# Mutations in a minibinder against ribonuclease P protein component

The target was the ribonuclease P protein component from Rhodocyclales.

Target sequence: MPDAVKHGFARRDRLTKTDEFSSVFGFRKAIRGQWLMLHYQPRSPQCRQIREQSGPEAARLGLVVGKKLLKRAVDRNRLKRVVRENFRLRRLQLPAYDLVVRLAVKGVPLHDAELATEINALFDRLAVRHRRQLEIAAQTVEQQVAATSRDLP

Starting minibinder sequence: PSIKERLMEFLRRRIKILWRAIEAGLLDELQRGADLTEAYIAQNPGNEDAKRFVEAIYKSIDAIDAFYSGLVNLLVELKEQQ

The predicted pose of the binder on its target:
Amino acid sequence: MPDAVKHGFARRDRLTKTDEFSSVFGFRKAIRGQWLMLHYQPRSPQCRQIREQSGPEAARLGLVVGKKLLKRAVDRNRLKRVVRENFRLRRLQLPAYDLVVRLAVKGVPLHDAELATEINALFDRLAVRHRRQLEIAAQTVEQQVAATSRDLP
Amino acid sequence: PSIKERLMEFLRRRIKILWRAIEAGLLDELQRGADLTEAYIAQNPGNEDAKRFVEAIYKSIDAIDAFYSGLVNLLVELKEQQ
Repeated sequence: MPDAVKHGFARRDRLTKTDEFSSVFGFRKAIRGQWLMLHYQPRSPQCRQIREQSGPEAARLGLVVGKKLLKRAVDRNRLKRVVRENFRLRRLQLPAYDLVVRLAVKGVPLHDAELATEINALFDRLAVRHRRQLEIAAQTVEQQVAATSRDLP
Repeated sequence: PSIKERLMEFLRRRIKILWRAIEAGLLDELQRGADLTEAYIAQNPGNEDAKRFVEAIYKSIDAIDAFYSGLVNLLVELKEQQ
């Protein structure tokens, strides 16, 4: 058994609690792939202070792979491994979000290269959406500044 | 391969192309609209119509996702025919 499997799944890089998964799903933001969905929520320092005393904010990952969509445990574990491996390679490049990767359909191909292509495309799309959020935030500040200047003669 | 098998493979390939267009166009635009409406709500927290609007966008996204998943699952089940 890999040591990371035995120890790392309870570590700060992982979503483990039901309320953490529910929080991400309740945020209602997701990116759809051919077989997988990436649900995401920016991490809140205030909420995380109660549960975790980690260093700089980094992305965390939770996985949902249902038996109805992928019957064999060995296949579910293979899918989870591929997702985790690709997440670990990208984690420090991703924005500090809580992420849930969920299998969404039947018939997922168990080809590591195809799965890696999809999960990395989902991560790339997340980066685009994060940049858009930064742009929206910047535009909001500009509008507030302009409105305040108008109100001050 | 049978005519049925060729048709199912053709449809599966078309569905892959379709979801890329839907995600890159429709779903992405709906999410962008929701994000902008949420930014508006943050500055106008008493506007209940904006809150209803963003919920309608999310319900539309959910419906499109469910439709796609249902279509893919149906094609898989048909290929697995009895």

All structures and binding outcomes described here were computed, not measured.

## Lysine in place of Ala39, isoleucine in place of Glu77

Binder Ala39, on helix 2, grazed target Ile136 and Thr140, while Glu77, on helix 3, formed a salt bridge with target Lys106. The mutant was a far poorer predicted binder than the starting design and could not be placed reliably. Adding positive charge and removing negative charge probably suited this basic surface badly.

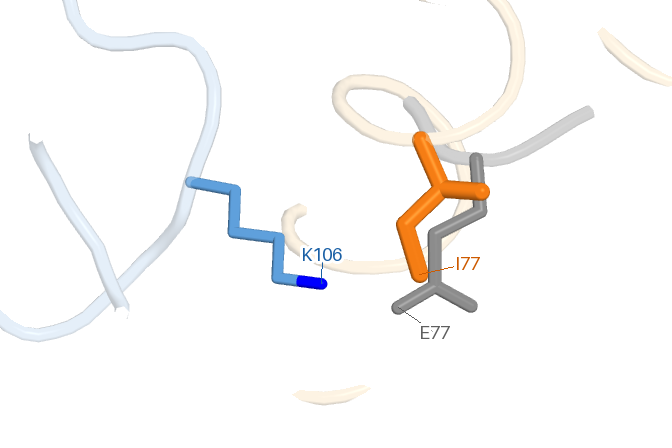
Isoleucine (orange) in place of Glu77 (gray) near target Lys106 (blue), overlaid on the earlier pose. Each close-up shows one of several predicted models, with close polar atoms joined by dashes; the description keeps to bonds found in a majority of the models.

## Phenylalanine in place of Leu36, leucine in place of Tyr68

Binder Leu36 (helix 2) rested against target Ile136, and Tyr68 (helix 3) against target Arg32. This mutant scored far below the starting design. With no dependable binding mode, crowding by phenylalanine could not be distinguished from loss of the tyrosine ring as a cause.

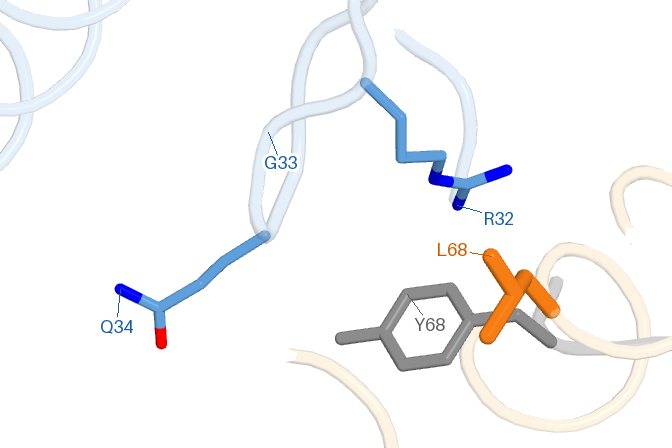
Leucine in place of Tyr68 near target Arg32, Gly33 and Gln34, overlaid on the earlier pose.

## Histidine in place of Arg20, glutamate in place of Asp65

Binder Arg20 (helix 1) lightly touched target Gln34, and Asp65 (helix 3) made a backbone hydrogen bond with target Arg32. Binding was predicted to be much weaker than for the starting design, and the placement was uncertain. The longer glutamate may have fitted poorly so close to the target strand.

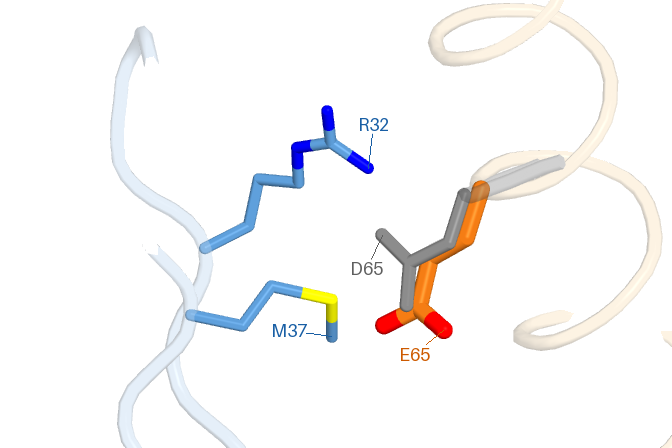
Glutamate in place of Asp65 near target Arg32 and Met37, overlaid on the earlier pose.

## Asparagine in place of Asp65, histidine in place of Val76

On binder helix 3, Asp65 shared a backbone hydrogen bond with target Arg32, and Val76 lay against target Lys106 and Gly107. The mutant was predicted to bind more tightly than the starting design, and both mutations were carried forward. The new residues kept the same contacts, leaving the gain unexplained and attributable to neither alone.

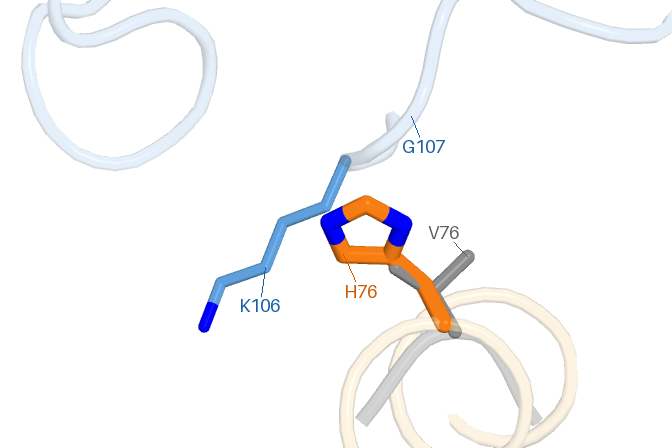
Histidine in place of Val76 beside target Lys106 and Gly107.

## Lysine in place of Asp28, leucine in place of Tyr68

Binder Asp28 (helix 2) formed salt bridges with target Arg125, Arg129 and Arg132, while Tyr68 leaned on target Arg32. The mutant scored below the best design so far. Leu68 preserved its contact, but Lys28 found no stable partner. Losing the bridges probably outweighed new hydrogen bonds from binder Gln31 and Ser69.

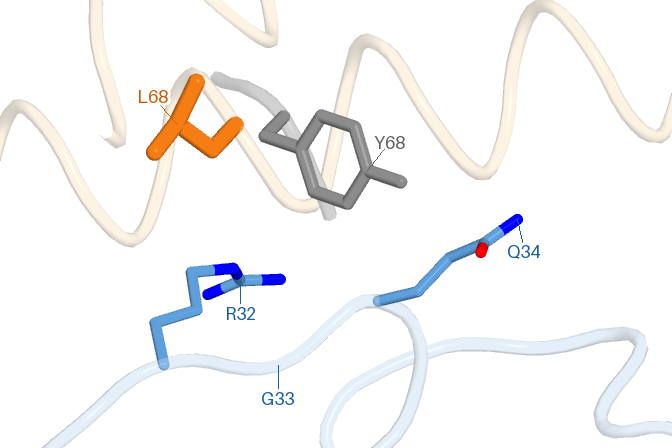
Leucine in place of Tyr68 beside target Arg32, Gly33 and Gln34.

## Glutamine in place of Lys59, glutamate in place of Asn65

Binder Lys59 (helix 3) brushed target Arg28, and Asn65 held the backbone hydrogen bond with target Arg32. Relative to the best design so far, the pair was computed to be highly unfavorable. No reliable complex emerged, as with the earlier Glu65 mutant, suggesting that this position needed a short side chain.

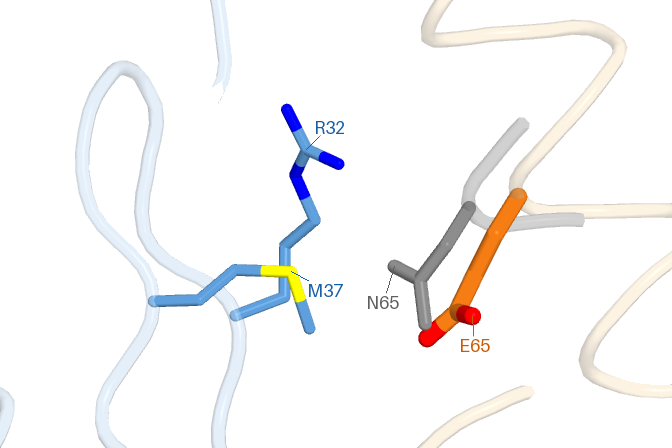
Glutamate in place of Asn65 near target Arg32 and Met37, overlaid on the earlier pose.

## Isoleucine in place of Glu55, aspartate in place of Asn65

Binder Glu55 (helix 3) paired with target Arg28, while Asn65 hydrogen-bonded with target Arg32. The mutant was expected to be a much weaker binder than the best design so far, and its position was unresolved. Because the starting design had accommodated Asp65, removing the acid at position 55 seemed the likelier cause.

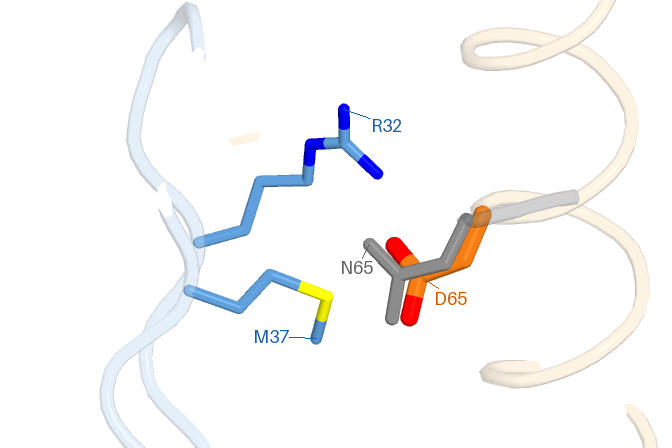
Aspartate in place of Asn65 near target Arg32 and Met37, overlaid on the earlier pose.

## Glutamine in place of both Tyr58 and Asp62

On binder helix 3, Tyr58 lay against target Arg28 and hydrogen-bonded to target Lys29, while Asp62 formed a salt bridge with that arginine. The mutant scored far below the best design so far and lacked a trustworthy pose. Glutamine offers neither a ring nor a charge, which plausibly loosened the hold on target Arg28.

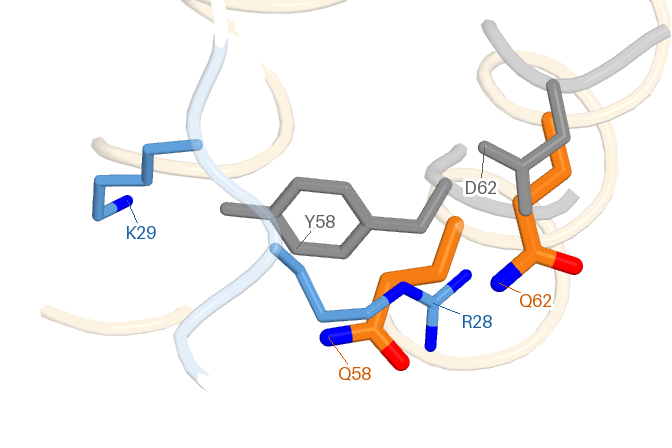
Glutamine in place of Tyr58 and Asp62 near target Arg28 and Lys29, overlaid on the earlier pose.

## Asparagine in place of Asp28, alanine in place of Tyr58

Binder Asp28 engaged the arginine cluster on the target helix, and Tyr58 contacted target Arg28 and Lys29. This was a far poorer predicted binder than the best design so far. Asn28 only skimmed target Arg132, and Ala58 still touched target Arg28 but lost the hydrogen bond. Both losses probably mattered, as may the separation of binder Trp19 from target Gly33 and Gln34.

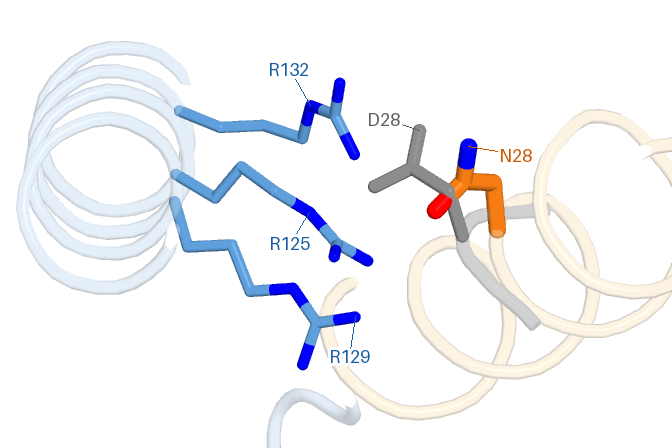
Asparagine in place of Asp28 beside target Arg125, Arg129 and Arg132.

## Arginine in place of Glu23, aspartate in place of Leu36

Binder Glu23 (helix 1) formed a salt bridge with target Arg125, and Leu36 met target Ile136. The mutant was predicted to bind much more weakly than the best design so far. Arg23 faced the like-charged target Arg125, while Asp36 paired with target Arg132, which binder Asp28 released. Repulsion and lost hydrophobic contact were plausible causes.

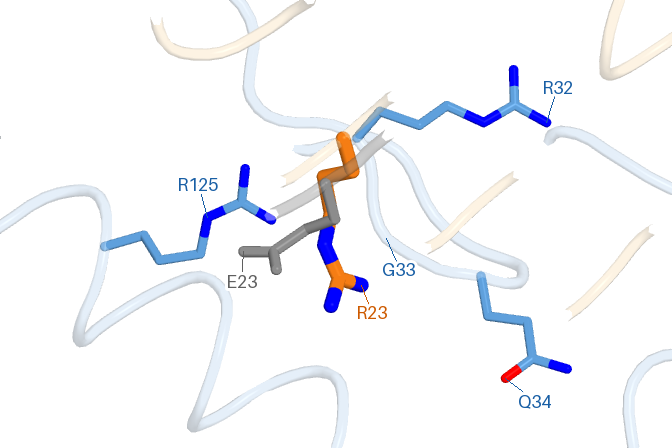
Arginine in place of Glu23 with target Arg32, Gly33, Gln34 and Arg125.

## Isoleucine in place of Glu38, glutamine in place of Asn73

Binder Glu38 (helix 2) paired with target Lys29, and Asn73 (helix 3) hydrogen-bonded to the backbone of target Lys106. Against the best design so far, these mutations were computed to be strongly unfavorable. Ile38 scarcely reached target Lys29. Gln73 touched target Lys106 without the hydrogen bond, and binder Glu77 lost its salt bridge there, suggesting that the longer amide fitted this loop poorly.

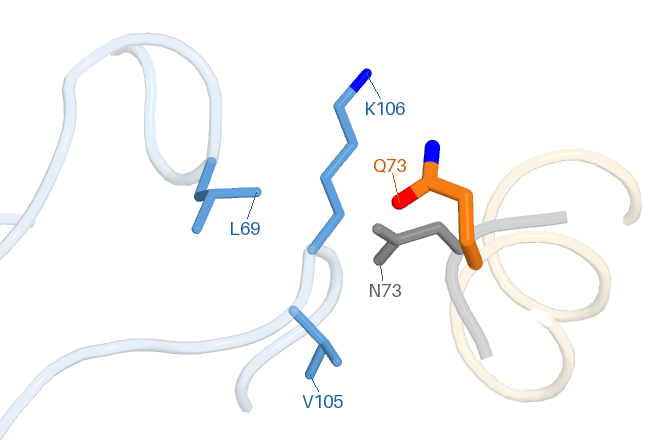
Glutamine in place of Asn73 beside target Leu69, Val105 and Lys106.

## Arginine in place of Asp35, aspartate in place of Glu55

Binder Asp35 (helix 2) paired with target Lys29 and hydrogen-bonded to target Gln133, while Glu55 paired with target Arg28. The mutant scored far below the best design so far. Asp55 retained its salt bridge, but Arg35 approached target Arg132 and the binder shifted, losing contacts from its Trp19 and Glu23. Charge repulsion may have driven the shift.

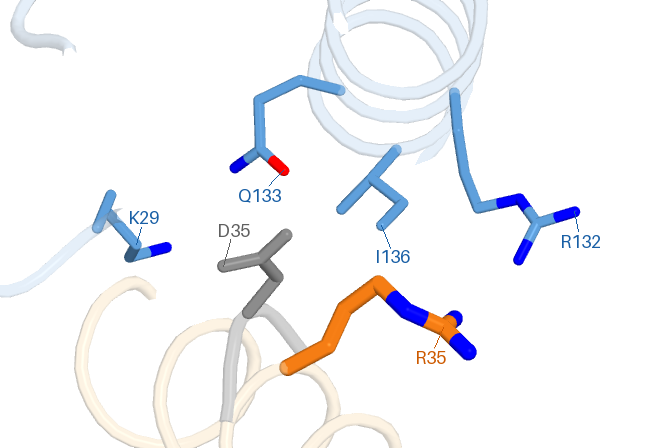
Arginine in place of Asp35 with target Lys29, Arg132, Gln133 and Ile136.

## Aspartate in place of both Gln31 and Glu38

On binder helix 2, Gln31 rested on target Arg129 and Glu38 paired with target Lys29. Predicted binding was essentially unchanged, and the best design so far was retained. Asp31 formed salt bridges with target Lys29, Arg129 and Arg132, but the shorter Asp38 had no lasting contact and binder Glu23 lost its bridge. Gains and losses apparently cancelled.

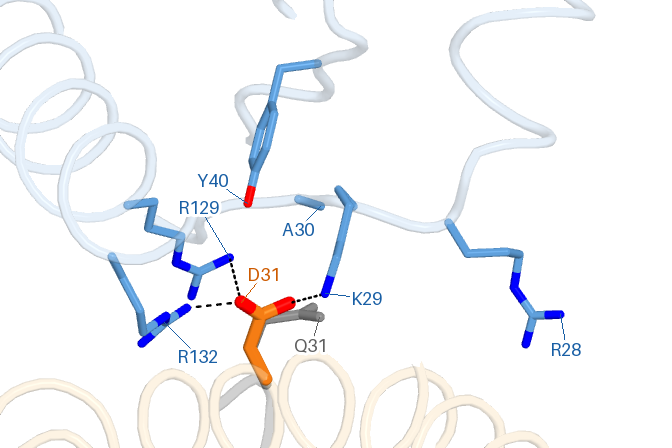
Aspartate in place of Gln31 among target residues including Lys29, Arg129 and Arg132.

## Tyrosine in place of Lys59, lysine in place of Asp62

Binder Lys59 made only glancing contact with target Arg28, the salt-bridge partner of binder Asp62. The mutant was expected to be a far weaker binder than the best design so far. No convincing complex was obtained, perhaps because Lys62 turned attraction to the arginine into repulsion.

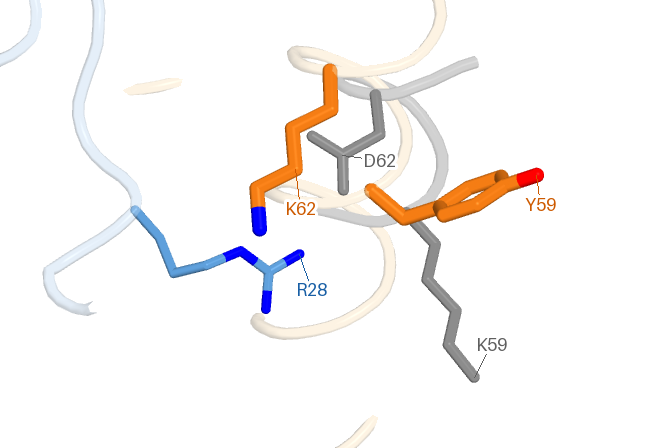
Tyrosine in place of Lys59 and lysine in place of Asp62 near target Arg28, overlaid on the earlier pose.

## Tyrosine in place of Arg32, tryptophan in place of Asp35

The binder's own Arg32 (helix 2) sat near the like-charged target Arg132, and Asp35 contacted target Lys29 and Gln133. The mutant scored above the best design so far, and both mutations were carried forward. Tyr32 packed against target Arg132 and Ile136, and Trp35 against target Arg129 and Gln133. Binder Glu29 gained a salt bridge with target Arg132, although binder Glu23, Asp28 and Glu38 each lost one. Relieved repulsion and broad aromatic packing probably outweighed the lost charge pairs.

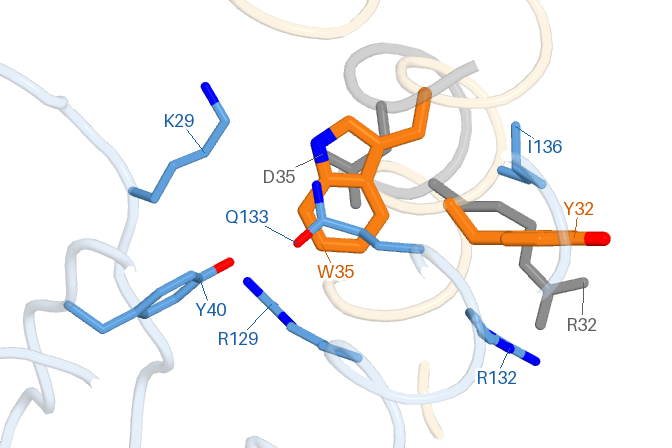
Tyrosine in place of binder Arg32 and tryptophan in place of Asp35, with target residues including Arg129, Arg132, Gln133 and Ile136.

## Aspartate in place of Ser69, isoleucine in place of Glu77

On binder helix 3, Ser69 hydrogen-bonded to target Arg32 and Glu77 paired with target Lys106. The mutant scored about level with the best design so far and was not kept. Asp69 formed a salt bridge with target Arg32 and touched target Val105, perhaps offsetting the loss of the Glu77 bridge and of binder Asn65's backbone hydrogen bond.

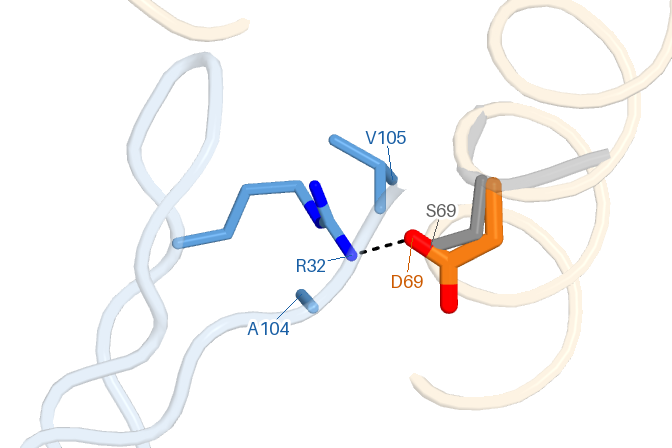
Aspartate in place of Ser69 beside target Arg32, Ala104 and Val105.

## The final design and what the predictions favored

The overall best design carried tyrosine in place of Arg32, tryptophan in place of Asp35, asparagine in place of Asp65 and histidine in place of Val76. It was a far better predicted binder than the starting design, with a confidently modelled interface.

Final sequence: PSIKERLMEFLRRRIKILWRAIEAGLLDELQYGAWLTEAYIAQNPGNEDAKRFVEAIYKSIDAINAFYSGLVNLLHELKEQQ

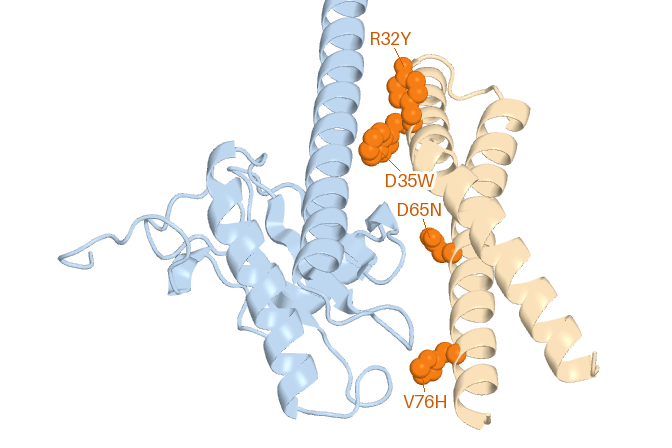
The final complex, with the target pale blue, the binder pale orange and the mutated side chains as orange spheres.

Because mutations came in pairs, preferences at single positions remained inferences. Along the target helix, the predictions favored an acid at binder position 28, aromatic rings at 32 and 35, and leucine at 36. Against the target's strands and loops, they favored binder Tyr58, acids at 55 and 62 near target Arg28, short amides at 65 and 73, and histidine at 76, with Trp19 and Tyr68 supplying further packing.

The predictions disfavored mutants with positive charge at binder positions 23, 28, 35 or 62, or with longer side chains at 65 or 73. Adding salt bridges while losing others brought no predicted gain. Overall, they favored well-placed acids combined with aromatic packing against the target's arginines.